# Minibinder variants against a phasin domain-containing protein

The target is a phasin domain-containing protein from an unclassified Hyphomicrobium.

Target sequence: MIMTHKPTPPVQDFGAIEAQAKATMESWMAMQRPMFTMMTEINGRLIDQAFRVNKAWLGFMGRCIEHEIEATRRLMGCRNVNDFVTTYRDVVDTAQREVRVEVEQLSQLNRDVAGETVAAFRESFEEAAQELRH

Starting binder: PSIEEIFEIILSNLEKMKEFLEEYEEVYDENENSEDLFEALAKYKADHPEVITYKSEFLTNLAILLNKTGLYDPKYLPFPPFF

Predicted structure:
Amino acid sequence: MIMTHKPTPPVQDFGAIEAQAKATMESWMAMQRPMFTMMTEINGRLIDQAFRVNKAWLGFMGRCIEHEIEATRRLMGCRNVNDFVTTYRDVVDTAQREVRVEVEQLSQLNRDVAGETVAAFRESFEEAAQELRH
Amino acid sequence: PSIEEIFEIILSNLEKMKEFLEEYEEVYDENENSEDLFEALAKYKADHPEVITYKSEFLTNLAILLNKTGLYDPKYLPFPPFF
């Protein structure tokens, strides 16, 4: 049997490895809370803002469908060609005004959402960075 | 098909699309601020494939109407093709 230097006793190496693993796990777990908090806050705010944008879009689509239904009923009720042309022109003009108004409102909403997202990201990042310093 | 028949088909399909959108909006409201929102919406769309037919019949008959009446105005189609 070759007399070799056996590795350090398993108890000492096992104890040091176990202590290092425990310290690493505890450090990793301590870092997880501020990172999880930041990701949860960002995700929650993104969901809120996606909800606002999509809800506004659904509202716009609903109004478009209602206008198309009303327009169709008005055109069906026309009695002569002059009435039809006048009604068609009014329907088109109303649709153009409604779309312009809705697009302006959606554009303002997009600007508001973008500004709120940047602010929320900055706040969450600063909170997570502060917690990591502790 | 007569102009009246074209209008009736257009109206019928618009009313069905409105009903779909109202139900779709209910799914949206039931999942307000939920991470499951888009999954719930996708499931509802998958469960109601007939809405594609409503949209197709509406657009087809609108095109027939505009051709028969000579009223070509691209802005007359304010309904987005999101369906």

All structures and binding outcomes here are computed predictions, and none has been checked by experiment.

## F58Y

Binder F58, in helix 3, only grazes target E68, and the substitution adds a hydroxyl to its ring. Computed binding stays about the same, so the starting design remains the current lead. Y58 hydrogen-bonds to target E68 and the pose shifts. The bond may do little more than repay the cost of taking both polar groups out of water.

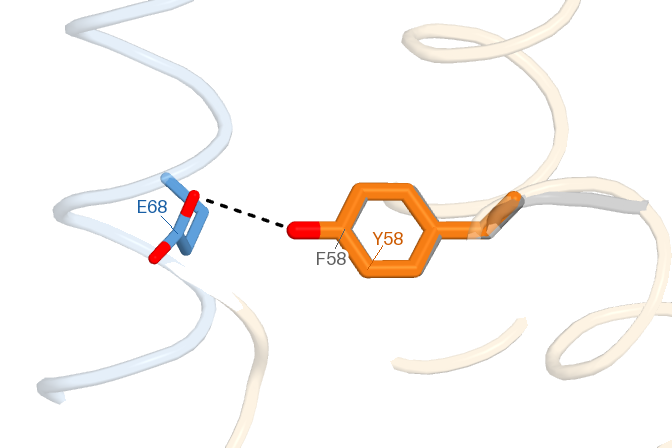
F58Y and target E68, with the old side chain in gray (overlaid on the new pose), the new one in orange and the target in blue. In every panel, a dashed line is a polar contact in that particular model; a bond that most other predictions lack is treated as absent in the text.

## F83W

Tryptophan replaces the binder's C-terminal F83, which makes faint contact with target I65. The variant is predicted to bind about as well as the current lead and is set aside. W83 finds no steady partner. Elsewhere, binder L71 meets target V85, and binder K75 and Y76 gain backbone hydrogen bonds to target Q96 and Y88, respectively, without evident benefit.

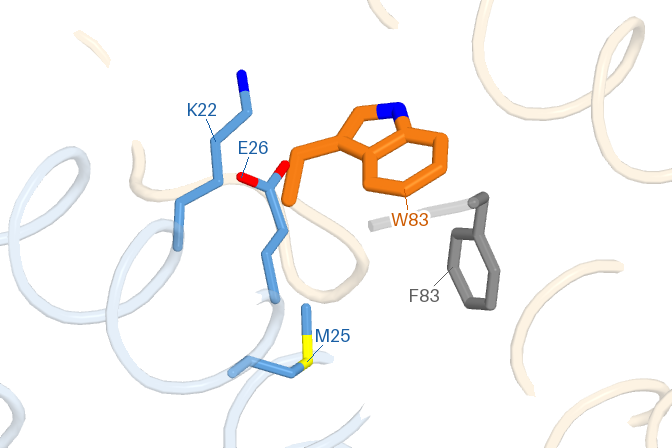
F83W with target K22, M25 and E26.

## F7L

In helix 1, binder F7 rests against a hydrophobic patch formed by target L75, M76 and F84. Exchanging it for leucine is predicted to improve binding, and the variant becomes the current lead.

L7 keeps target L75 and M76 and touches T72 in place of F84. Farther along the chain, binder L65 gains contact with target F84, binder L71 with target V85, and binder Y76 with target R89. A likely reading is that leucine preserves the nonpolar character this patch needs, while its smaller size lets other parts of the binder settle closer.

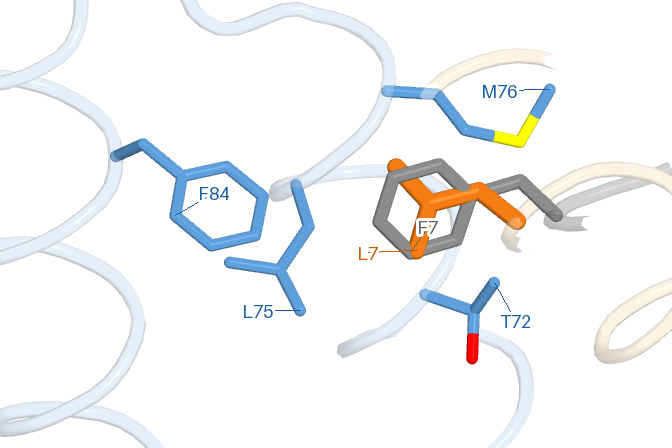
F7L with target T72, L75, M76 and F84.

## M17L

Binder M17, also in helix 1, brushes target I65. With leucine here, computed binding is essentially unchanged, and methionine stays. L17 makes the same marginal contact, which suggests that the position lies too far from the target surface for a swap between similar nonpolar side chains to matter.

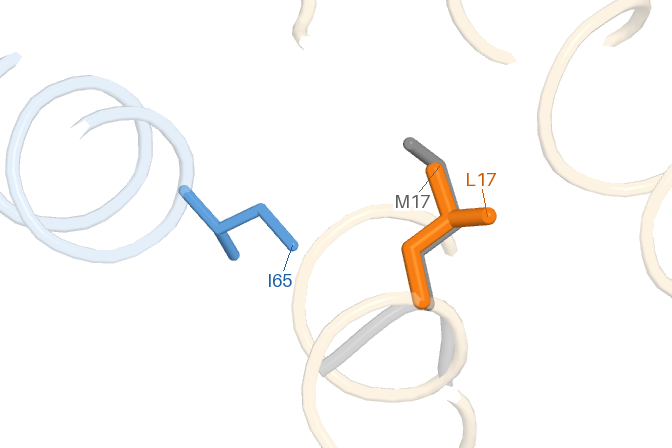
M17L beside target I65.

## L71T

Binder L71, in the loop after helix 3, lies against target F84, V85 and Y88. The smaller, more polar threonine leaves predicted binding level and is not adopted. T71 holds on to target F84 and V85 but loses Y88, and binder Y76 leaves target D93. Meanwhile, binder L37 and F38 gain contact with target F36, and F38 also reaches target R33. These gains in helix 2 may offset the losses in the loop.

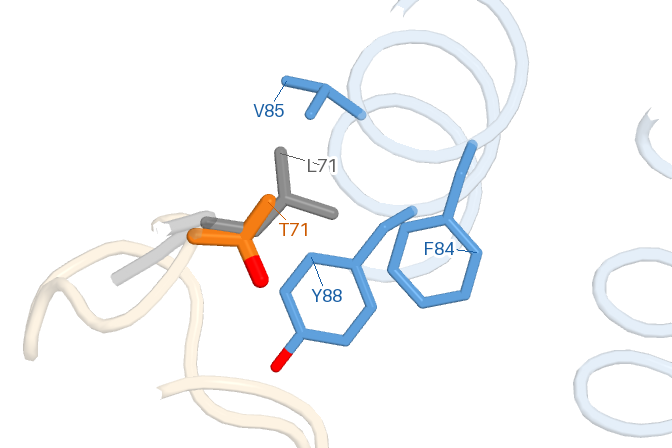
L71T with target F84, V85 and Y88.

## L65H

Histidine replaces binder L65, a helix 3 residue that touches target F84. Computed binding goes down, so the current lead keeps its leucine.

H65 has no steady target contact, and the pose shifts. Binder T69 and L71 lose target F84, and binder L66 loses target Y88. New contacts, from binder M17 to target I65 and from binder S34 to target D48 and F51, do not compensate. The polar imidazole probably fits this nonpolar region poorly and unsettles the packing of its neighbors.

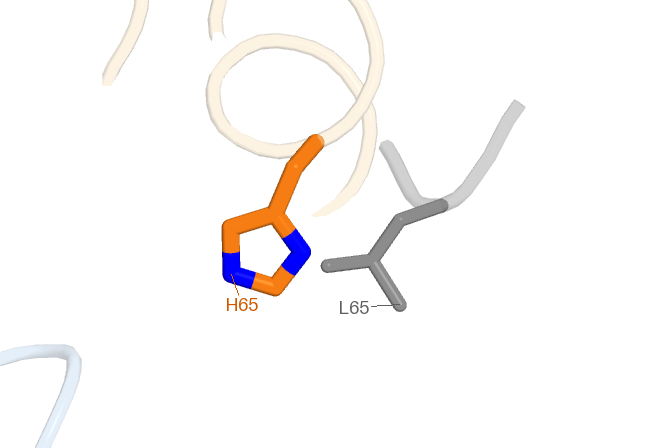
L65H, with no target residue close enough to be drawn.

## N31Y

Binder N31, at the end of helix 1, has no stable contact with the target. A tyrosine there neither raises nor lowers computed binding appreciably, and the current lead stands. Y31 also lacks a partner, so the added aromatic surface apparently goes unused.

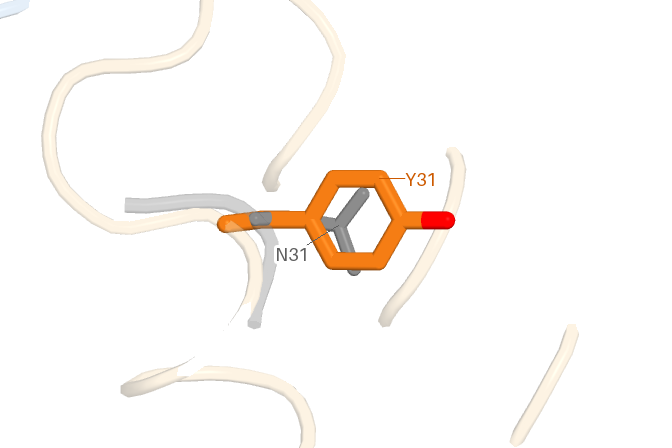
N31Y, with no target residue within drawing range.

## F58Y

The helix 3 substitution returns, now on the current lead carrying F7L, where binder F58 still only skims target E68. Predicted binding holds steady, and phenylalanine is retained. Y58 again hydrogen-bonds to target E68, and binder E25 gains packing against target K55. In both backgrounds, the extra hydrogen bond seems to bring little net benefit.

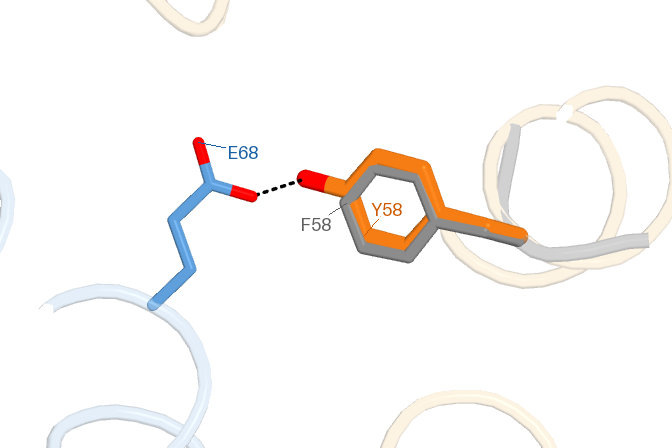
F58Y beside target E68.

## L77I

Binder L77 sits in the C-terminal loop, in slight contact with target V92 and Q96. Its isomer isoleucine makes no real difference to computed binding and is not carried forward. I77 instead brushes target E18 and Y88, while binder N33 gains target F51 and binder Y76 loses target D93. Trading one set of glancing contacts for another probably buries little extra surface.

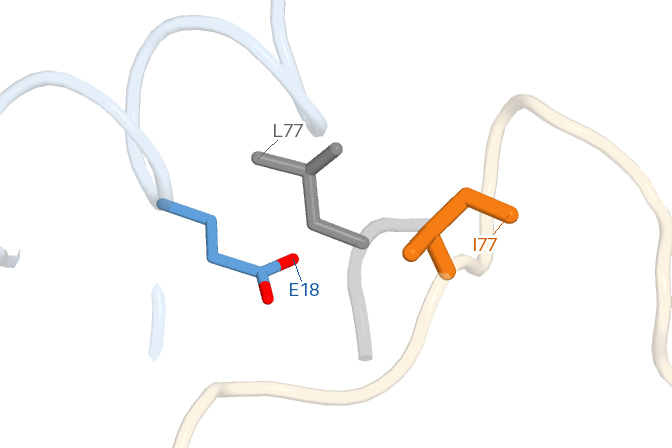
L77I beside target E18.

## E8I

This substitution removes a negative charge from helix 1, where binder E8 just reaches target M76. The variant is predicted to bind much like the current lead, which stays in place. I8 makes equally slight contact with that methionine. A nonpolar side chain should suit such a partner, but it apparently cannot pack closely from this position.

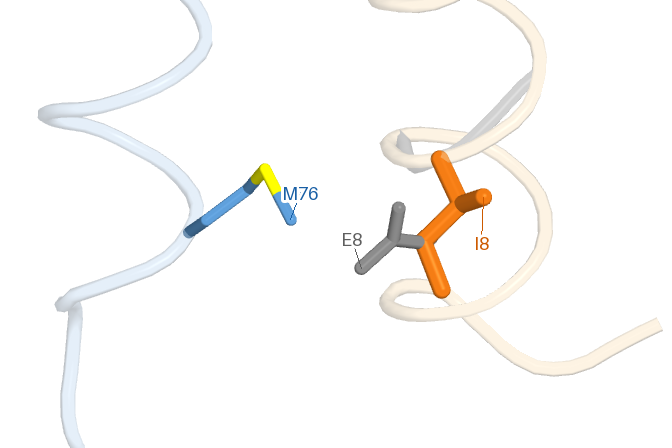
E8I beside target M76.

## E35D

Binder E35, in the loop after helix 1, lightly touches target I47. Shortening it to aspartate leaves computed binding where it was, and glutamate is kept. D35 has the same charge but no steady target contact, suggesting that the original contact contributes little.

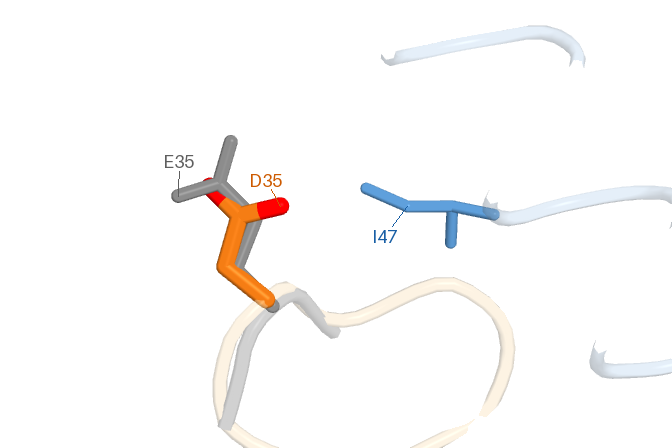
E35D with target I47.

## L77F

An aromatic ring replaces binder L77, the loop residue at the fringe of target V92 and Q96. No clear change in binding is predicted, so leucine remains. F77 makes no lasting contact, binder Y76 loses target D93, and binder F82 loses target F60. With leucine, isoleucine and phenylalanine all faring alike, position 77 looks peripheral.

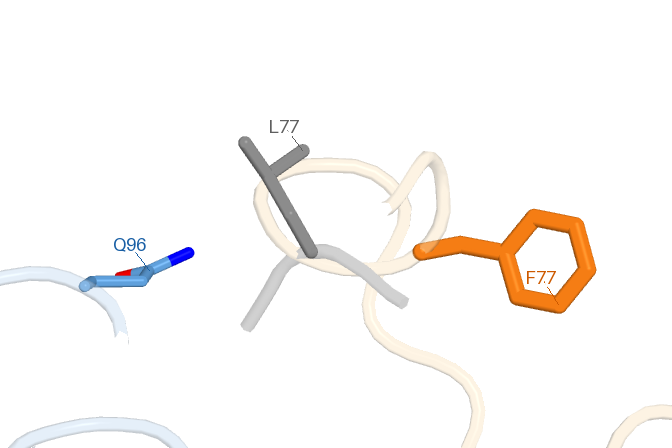
L77F with target Q96.

## L66F

Binder L66, in helix 3, leans on target Y88. Computed binding is about equal with phenylalanine, and the substitution is dropped. F66 touches the same tyrosine, while binder L65 loses target F84 and binder Y76 loses target D93. The site appears to accept either hydrophobic side chain, with any benefit from the ring perhaps cancelled by those losses.

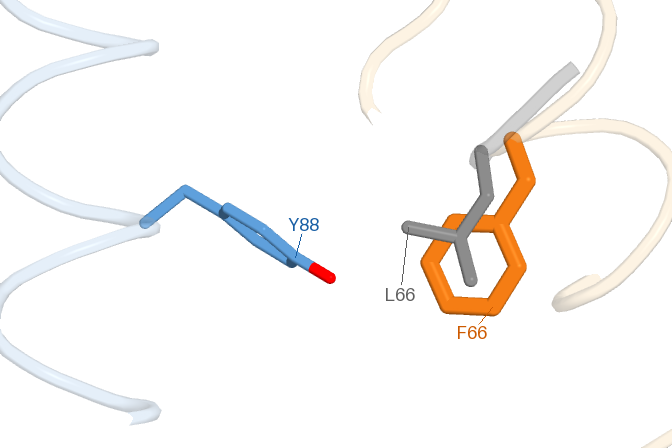
L66F beside target Y88.

## Y72P

Binder Y72 lies in the loop after helix 3 and has no steady contact with the target. Proline at this position is predicted to boost binding, making F7L/Y72P the current lead.

P72 nestles against target Y88 and forms a backbone hydrogen bond to it. The pose shifts, with binder L65 and T69 leaving target F84 and binder Y76 leaving target R89. Proline restricts backbone rotation, so it may hold the loop in a shape that presents both its ring and its carbonyl to the target tyrosine. The result also suggests that the predicted penalty for L65H involves more than losing that residue's own contact with target F84.

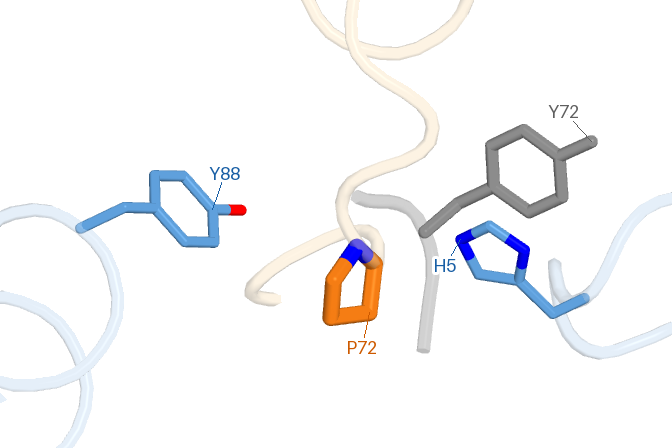
Y72P with target H5 and Y88.

## F83Y

In the current lead, the binder's terminal F83 has no stable partner on the target. Changing it to tyrosine has a negligible effect on computed binding, and the variant is not kept. Y83 is just as unengaged. Together with F83W, this points to a chain end that gains nothing from a different aromatic ring.

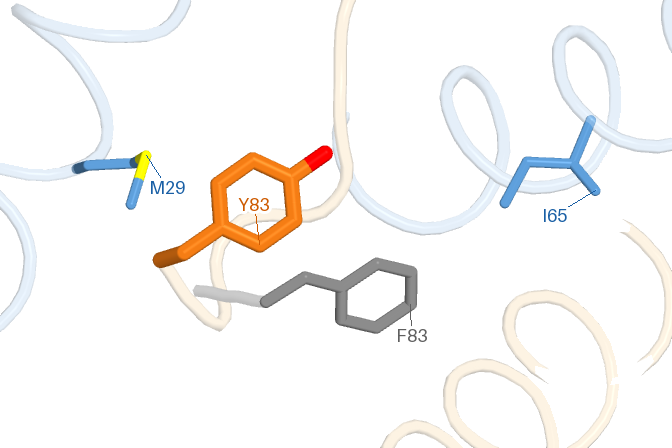
F83Y with target M29 and I65.

## L14I

Binder L14, midway along helix 1, fits against target E68 and I69. Isoleucine keeps the size but moves the side-chain branch next to the backbone. This is predicted to impair binding severely, and the current lead is retained.

The variant cannot be placed on the target with confidence, so there are no reliable contacts to explain the drop. Possibly the site needs leucine's particular shape, or the β-branched residue sits less comfortably in the helix.

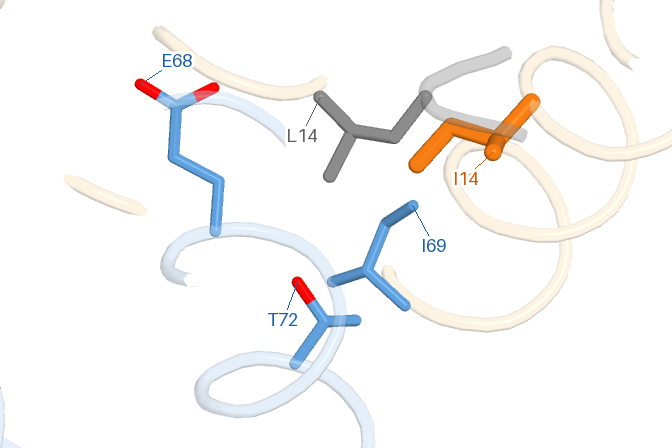
L14I, overlaid on the earlier design's pose, with target E68, I69 and T72.

## L14M

The same binder leucine, in contact with target E68 and I69, becomes the longer, unbranched methionine. Computed binding goes down sharply, and L14 stays.

The binder adopts a different pose, with M14 against target T72, L75 and M76, the patch that binder L7 occupies in the current lead. Both isoleucine and methionine are nonpolar, and methionine suits helices well. The simplest inference covering both is that leucine's shape helps align helix 1 on the target.

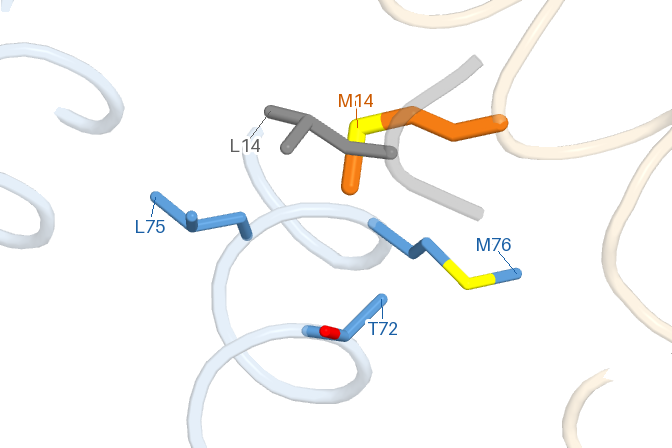
L14M with target T72, L75 and M76.

## K75F

Binder K75, in the C-terminal loop, lies against target F14. Replacing the charged side chain with phenylalanine leaves predicted binding about the same, and lysine is kept. F75 contacts target E18 instead of pairing with the aromatic ring, apparently an even exchange.

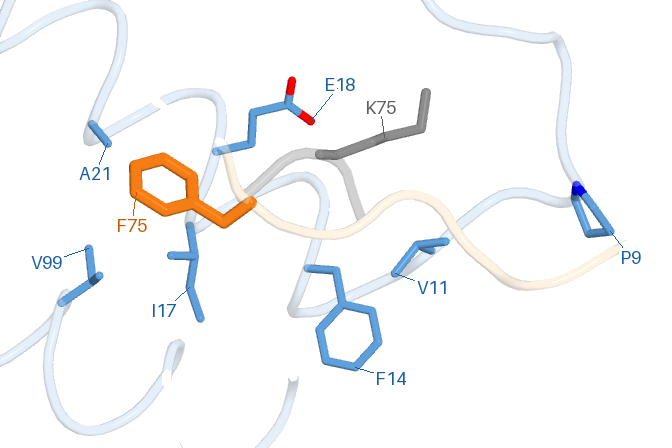
K75F among target residues including F14, I17, E18 and A21.

## Final design

The best design carries F7L/Y72P. It is predicted to bind far better than the starting binder, and its interface is modelled with confidence.

Final sequence: PSIEEILEIILSNLEKMKEFLEEYEEVYDENENSEDLFEALAKYKADHPEVITYKSEFLTNLAILLNKTGLPDPKYLPFPPFF

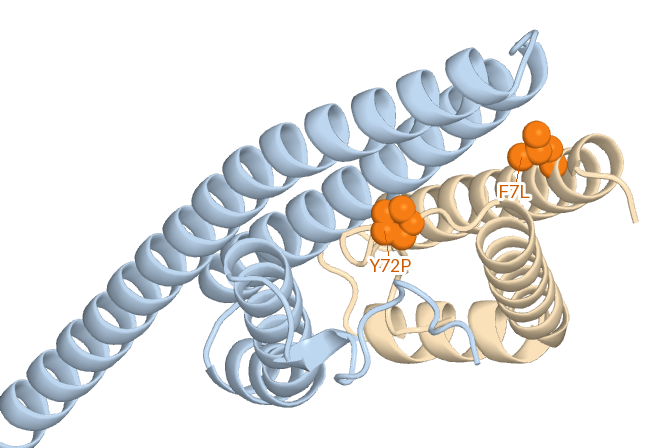
The final complex, with the target in pale blue, the binder in pale orange and the side chains that differ from the start as orange spheres.

## What the predictions favor

The predictions favor a long binder helix with a nonpolar face laid along the target's helical surface. Binder L7 covers target T72, L75, M76 and F84; L11 meets target I69, R73 and M76; L14 fits against target E68 and I69; and L21 touches target M61 and I65. Leucine is preferred to phenylalanine at position 7, and strongly preferred to isoleucine or methionine at 14. Binder Y28 extends this face to target F51, N54 and L58 through packing and hydrogen bonds. Salt bridges flank it, joining binder E15, K18 and D29 to target R73, E66 and K55, respectively. Of these binder positions, only 7 and 14 are tested by substitution.

The other main contact region centers on target Y88, which is met by binder L66, L71 and P72. Proline is favored over tyrosine at 72, while phenylalanine at 66 and threonine at 71 are tolerated in the background tested.

The substitutions to avoid, on these predictions, are L14I, L14M and L65H. Little change in binding is expected from the rings, hydroxyls and other swaps tried at the binder's peripheral positions 8, 17, 31, 35, 58, 75, 77 and 83.